# Designing a nanobody against a Mucilaginibacter SMI1/KNR4 family protein

The target, an SMI1/KNR4 family protein from Mucilaginibacter: MADWIEPIISKWSLEGIMLNPPATIDEIERIEAVLNFKFPLSFKQFYQKIDGFDEWDMLANSNISIWPLDRILDEYSKWEKPDFIGICDMLINCYAIGFHRHKTGFYKLKDTLPDAERIDATFEELIMLIENDDRLIY

The starting nanobody, numbered sequentially along its chain: EVQLVESGGGLVQPGGSLRLSCAASGGTLLDRRTGWFRQAPGKEREFVAAIMWSNGYTAYADSVKGRFTISADNSKNTAYLQMNSLKPEDTAVYYCAKHDSVFRFDWGQGTLVTVSS

Folding the sequences together gives this model.
């Protein structure tokens, strides 16, 4: 079974991205309980390797920062969009990508009264789009 | 409450340059992120450039890469947008913003840039 996570994390570490230490399954389950939302297995596997990026860091090409669990909660608490659970931002906090509670895929939220635009992807596929700076994340 | 005042807009010919300033009072620009946005008549406000103060990282909209440069002067609590090789499509009201959280922006009142012969 190929571990798609380790090669990406190794590359980010070599590029100098400040990666947070792994989250525990207990921390992930606490967040799930607070949000009343179940993350996919691939998300949980990813966060058990790294708890996102340091808040002050981002990918150089895409300007994407993947949020630690505590930031996922913090941003959610500030939103007026209870159906959306953001997990990363782009362009230095100008846009967010996240889950929708009731729909598959990922959704882009933009500043100007966001129209949630869907990305037809699993979590693993979203990470690949981010790593490749694919235009679908913009 | 942070108050932001933009300045430096005006009328300029195509190919010209302008430098916009965003001065903050009642708080600091310096603790998180500052951005520049613009809104042309009949269009949505769009991202132009941003800087993350902690590490100096910058981001630019594709339409302005290579022509615009965002910078800051921490001692003056001021952010700048240097705009070179201006085009008519750069005509807009330019806003600076302090943004510590997604969708939670403190905005200035804007400064008009007109690029016309």
């Amino acid at each position: 079974m190929a571990d798609w996570i380790e090669p990406i994390i190794s590359k980010w570490s070599l590029e100098g991205i400040m990666l947070n230490p792994p989250a525990t399954i207990d921390e992930i389950e606490r967040i799930e309980a607070v949000l009343n939302f179940k993350f996919p297995l691939s998300f949980k596997q990813f966060y058990q390797k790294i708890d996102g990026f340091d808040e002050w860091d981002m990918l150089a090409n895409s300007n994407i920062s993947i949020w630690p669990l505590d930031r996922i909660l913090d941003e959610y608490s500030k939103w007026e969009k209870p159906d959306f659970i953001g997990i990363c931002d782009m362009l230095i906090n100008c846009y967010a990508i996240g889950f929708h509670r009731h729909k598959t895929g990922f959704y882009k939220l933009k500043d100007t009264l966001p129209d949630a635009e869907r990305i037809d992807a699993t979590f693993e596929e979203l990470i690949m789009l981010i790593e490749n700076d694919d235009r679908l994340i913009y | 409450e942070v108050q932001l005042v933009e300045s430096g807009g005006g009328l300029v010919q195509p190919g010209g340059s302008l430098r916009l300033s965003c001065a903050a009072s009642g708080g600091t620009l310096l603790d998180r992120r500052t951005g520049w946005f613009r809104q042309a008549p009949g269009k949505e406000r769009e991202f132009v450039a941003a800087i993350m103060w902690s590490n100096g990282y910058t981001a630019y909209a594709d339409s302005v890469k290579g022509r615009f440069t965002i910078s800051a002067d921490n001692s003056k609590n001021t952010a700048y947008l240097q705009m070179n090789s201006l085009k008519p499509e750069d005509t807009a009201v330019y806003y600076c913003a302090k943004h510590d959280s997604v969708f939670r922006f403190d905005w200035g009142q804007g400064t008009l840039v007109t690029v016309s012969s």

All structures and binding outcomes here were computed by a prediction model, not measured.

## R to K at position 33, I to M at position 51

On evaluation, this candidate was predicted to bind far more weakly than the starting design. In CDR1, R33 had hydrogen-bonded to the backbone of target E55 and rested against target I92 and N93. In CDR2, I51 had only grazed target I92. The candidate could not be placed reliably, so neither mutation could be singled out.

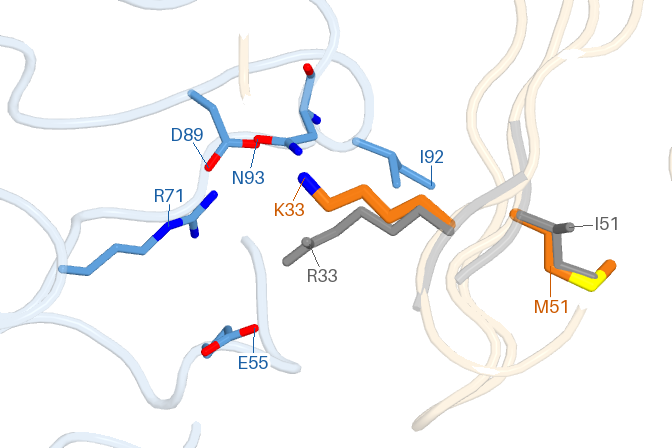
R to K at position 33 and I to M at position 51, overlaid on the earlier pose near target E55, I92 and N93, with old side chains gray, new ones orange and target residues blue. These views use one predicted model apiece and draw its polar contacts as dashes; the text follows the consensus of the predictions, so the two can differ.

## H to I at position 99, F to L at position 103

When these CDR3 mutations were introduced, the predicted verdict for binding was improvement. I99 gave up histidine's hydrogen bond to the backbone of target I92. L103 kept phenylalanine's contacts with target W79 and L109, reached target K110, and formed a backbone-to-backbone hydrogen bond with target N93. The smaller leucine may have let the loop settle closer. Both mutations were carried forward.

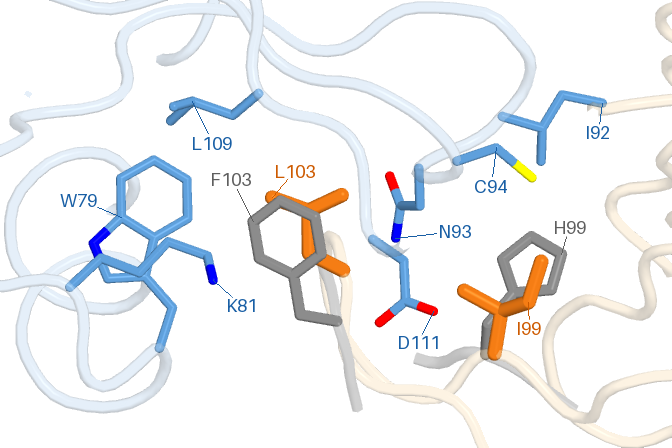
H to I at position 99 and F to L at position 103, with target W79, I92, N93 and L109.

## L to K at position 103, F to T at position 105

As I read the prediction, this pair was a large loss for binding. L103 had lain against target W79 and L109, and F105 against target C94 and D111. No dependable pose emerged. Replacing hydrophobic CDR3 side chains with a charged one and a small polar one probably removed important packing.

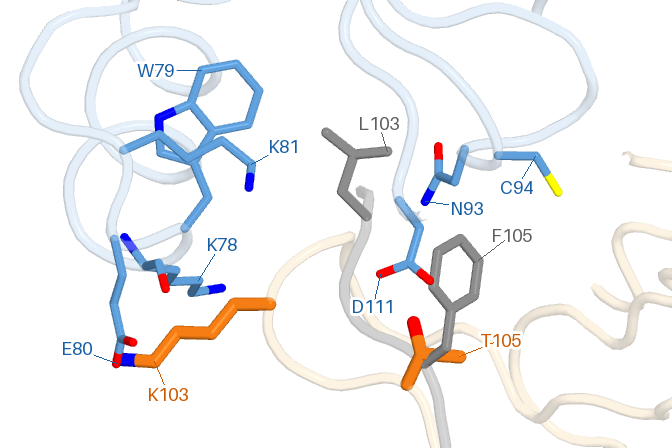
L to K at position 103 and F to T at position 105, overlaid on the earlier pose near target W79, C94 and D111.

## Y to R at position 57, A to L at position 59, L to P at position 103, F to W at position 105

Following these mutations, predicted binding was reduced, and the pose shifted. In CDR2, R57 formed a salt bridge with target D57, and L59 traded target L91 for M58. W105 kept target C94 but left D111. P103, which has no backbone NH, lost the hydrogen bond to target N93 and the contact with target L109. The new salt bridge apparently could not compensate.

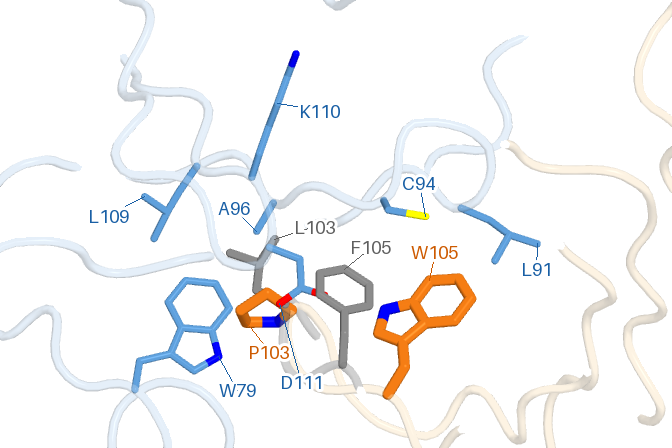
L to P at position 103 and F to W at position 105, with target W79, C94, L109 and D111.

## S to N at position 54, V to F at position 102

Introduced into the running best, these mutations produced a predicted loss in binding. N54 touched target W56 just as serine had. In CDR3, V102 had nestled among target W67, E75, W79 and N93, whereas F102 reached toward target Y95, A96 and L109. Binder L103 lost its backbone bond to target N93, suggesting that the ring crowded its neighbor.

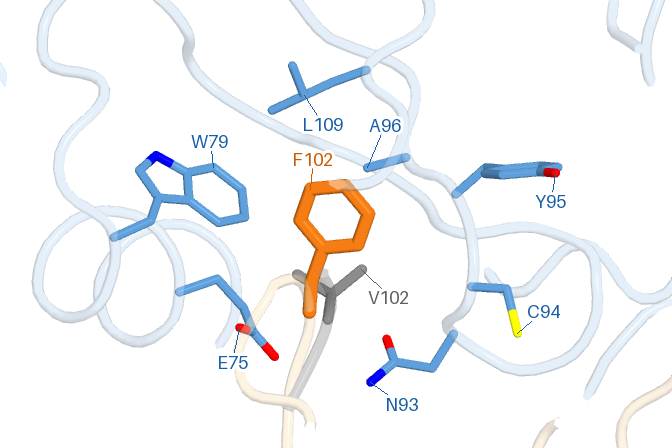
V to F at position 102, with target W79, N93, Y95, A96 and L109.

## T to S at position 58, F to Y at position 105

Evaluation predicted much weaker binding for this candidate than for the running best. S58 lost threonine's backbone hydrogen bond to target N63. Y105 hydrogen-bonded to the backbone of target C94, but phenylalanine's packing against target C94 and D111 disappeared. The added hydroxyl may have displaced the ring.

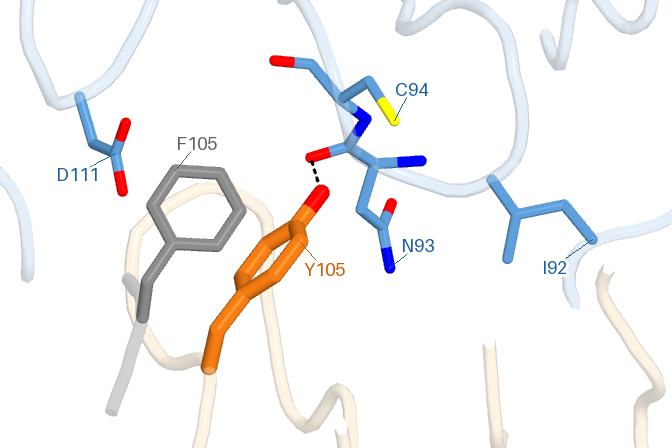
F to Y at position 105, with target C94 and D111.

## R to P at position 33

With this mutation in place, the modelled verdict for binding was improvement. R33 had sat near target R71, a like charge. P33 removed that pairing and kept contact with target I92, while binder V102 gained contact with target D89. Relieved repulsion or a stiffer CDR1 may have outweighed the backbone hydrogen bonds lost at binder R45 and T58. This became the running best.

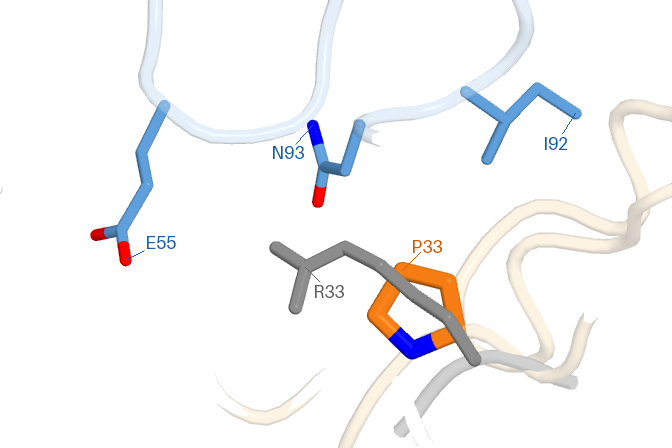
R to P at position 33, with target E55, I92 and N93.

## R to G at position 32, S to I at position 54, Y to I at position 57, S to G at position 101

To my eye, the prediction made this set a gain for binding. I54 supplied a hydrophobic contact with target W56, which serine no longer held, while I57 touched target M58 more lightly than tyrosine had. The glycines replaced CDR1 and CDR3 residues that only skimmed the target. The contacts did not clearly explain the gain, and all four mutations were kept.

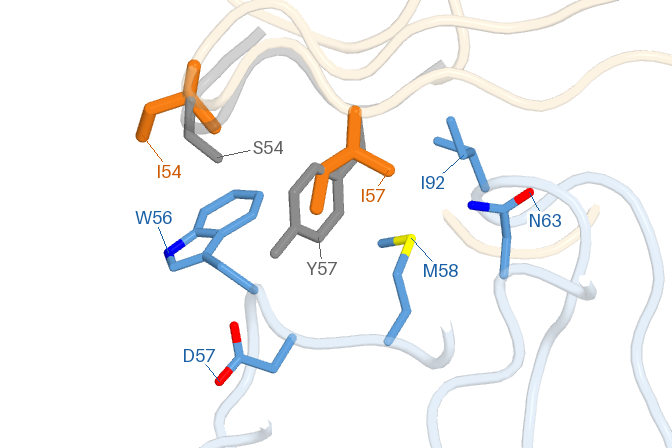
S to I at position 54 and Y to I at position 57, with target W56, M58 and N63.

## A to S at position 50, A to F at position 59, G to A at position 101, L to S at position 103

After these mutations, computed binding was sharply reduced, and no pose could be trusted. The CDR2 alanines had both lain against target I92, and G101 had brushed target N93. Added polarity or bulk beside I92 could have hurt, as could stripping leucine away from target W79, Y95 and L109.

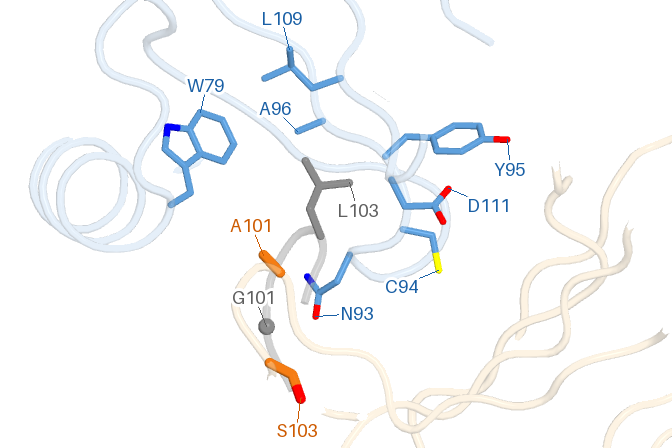
G to A at position 101 and L to S at position 103, overlaid on the earlier pose near target W79, N93 and L109.

## P to L at position 33, A to F at position 50, A to M at position 59, L to W at position 103

Placed in the running best, these mutations produced a large predicted loss in binding. P33, A50 and A59 had all met target I92, and L103 had fitted beside target W79. Every replacement was larger, so crowding was plausible, though the pose was too uncertain to confirm it.

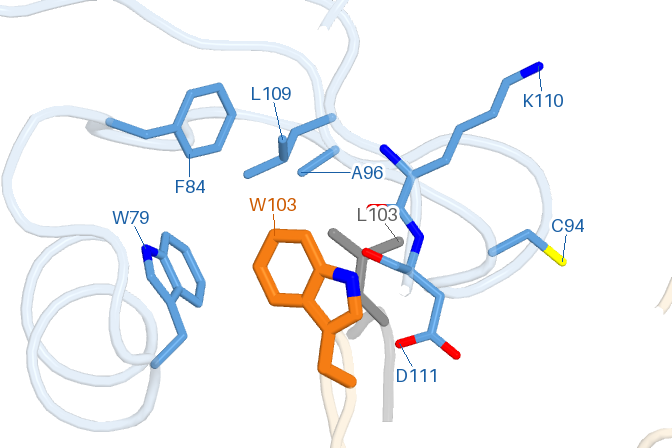
L to W at position 103, with target W79, A96 and L109.

## L to Y at position 103, F to P at position 105

Once evaluated, this candidate was expected to bind far more weakly than the running best. Y103 moved to target K81 and D111, abandoning target W79, L109 and the backbone bond to N93. P105 made no lasting contact, and framework R45 lost its salt bridge to target D111. CDR3 seemed to have lost its hydrophobic anchors.

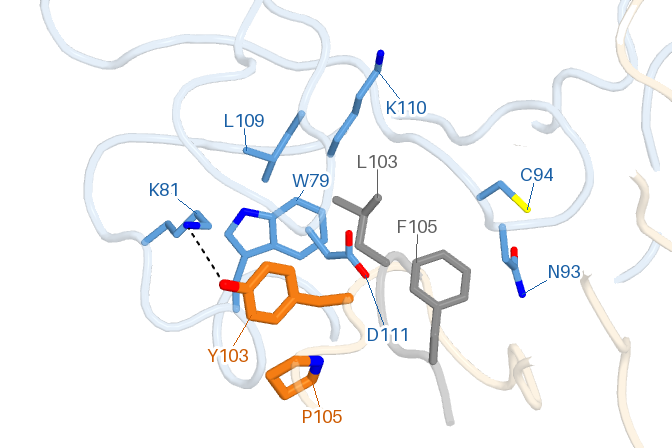
L to Y at position 103 and F to P at position 105, with target W79, K81, C94 and D111.

## L to S at position 30, P to D at position 33, D to L at position 100, V to T at position 102

When these mutations were introduced, the predicted verdict for binding was essentially no change. Binder positions 30 and 100 stayed clear of the target, and D33 touched target I92 as proline had. T102, similar to valine in shape, kept target W67 and hydrogen-bonded to target E75 and N93. Those bonds may only have repaid the cost of burying a hydroxyl. The running best was retained.

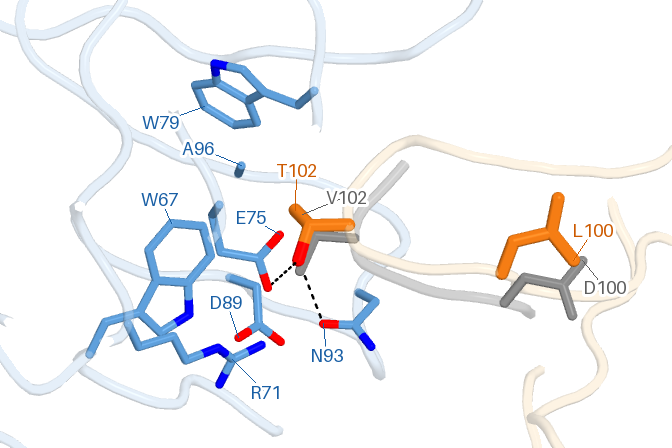
D to L at position 100 and V to T at position 102, with target W67, E75 and N93.

## P to K at position 33, M to R at position 52

The way I see it, this pair was a predicted gain for binding. K33 kept contact with target I92 and added a hydrogen bond to target N93. In CDR2, R52 held target W56 but gave up methionine's contacts with target M58 and I92. Binder V102 also gained contact with target W79. Both mutations were carried forward. Lysine was thus acceptable here, so the first candidate's loss may have come from M51 or from the different surrounding residues.

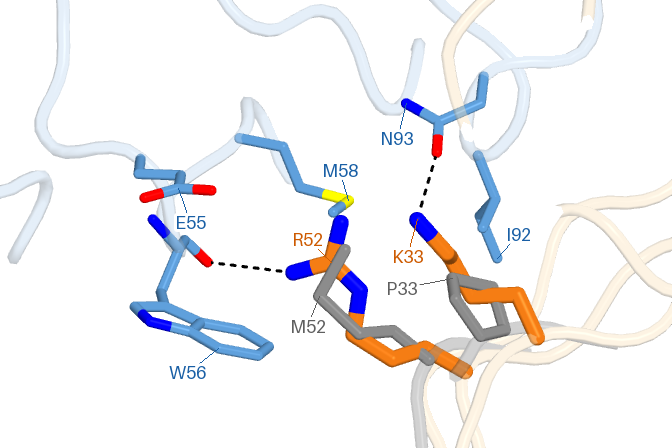
P to K at position 33 and M to R at position 52, with target W56, M58, I92 and N93.

## V to Y at position 102

Following this single mutation, predicted binding was greatly reduced, with no reliable pose. V102 had been surrounded by target W67, E75, W79, D89 and N93. Together with the phenylalanine and threonine candidates, this suggested room for a small branched side chain but not a ring.

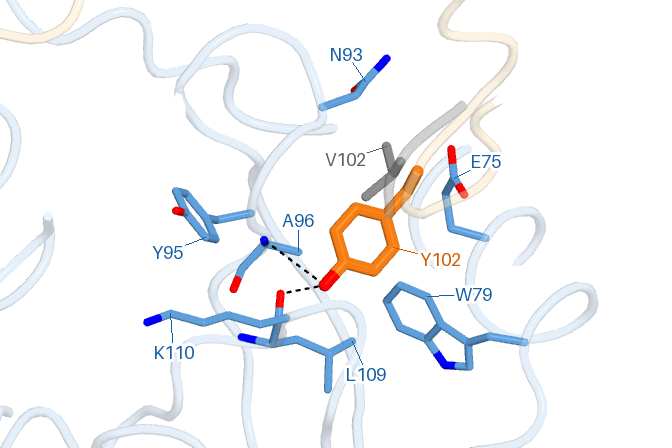
V to Y at position 102, with target E75, W79 and N93.

## T to I at position 58, F to Y at position 105

Brought into the running best, these mutations produced a large modelled loss in binding and left the pose undetermined. T58 had only brushed target N63 and I92, whereas F105 had rested against target C94 and D111. Tyrosine was again the likelier cause, but both of its candidates also changed binder position 58.

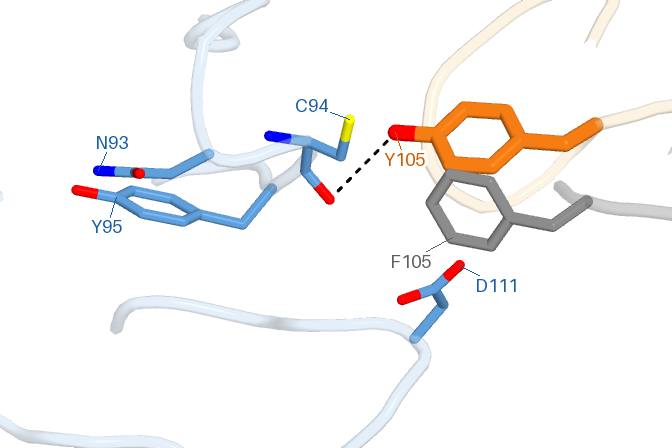
F to Y at position 105, with target C94, Y95 and D111.

## The final design

The best design was the candidate that introduced K33 and R52. It also carried G32, I54, I57, I99, G101 and L103, and was predicted to bind far better than the start, with a confidently modelled interface.

Its sequence: EVQLVESGGGLVQPGGSLRLSCAASGGTLLDGKTGWFRQAPGKEREFVAAIRWINGITAYADSVKGRFTISADNSKNTAYLQMNSLKPEDTAVYYCAKIDGVLRFDWGQGTLVTVSS

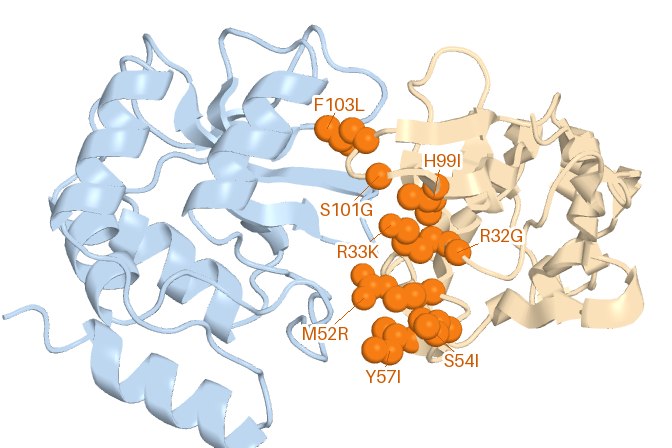
The final complex, with the target pale blue, the binder pale orange and side chains that differ from the start as orange spheres.

## What the target wanted

The predictions favored a compact, hydrophobic CDR3. Binder position 102 suited valine, or perhaps threonine, beside target W67, E75 and N93. Position 103 suited leucine, against target W79 and L109 and with its backbone bonded to target N93. Position 105 suited phenylalanine against target C94 and D111. Binder I99, F37 and F47 also covered target C94, and binder R45 paired with target D111.

Around target I92, the favored designs kept alanine at binder positions 50 and 59. Position 33 was more permissive, ending as a lysine hydrogen-bonded to target N93, while binder R52 lay against target W56.

The predictions argued most directly against a ring at binder position 102. They also disfavored bulk at 50 and 59 and the replacements tried for L103 and F105, although those always came with other mutations. A new hydrogen bond or salt bridge did not rescue any candidate that had lost this CDR3 packing.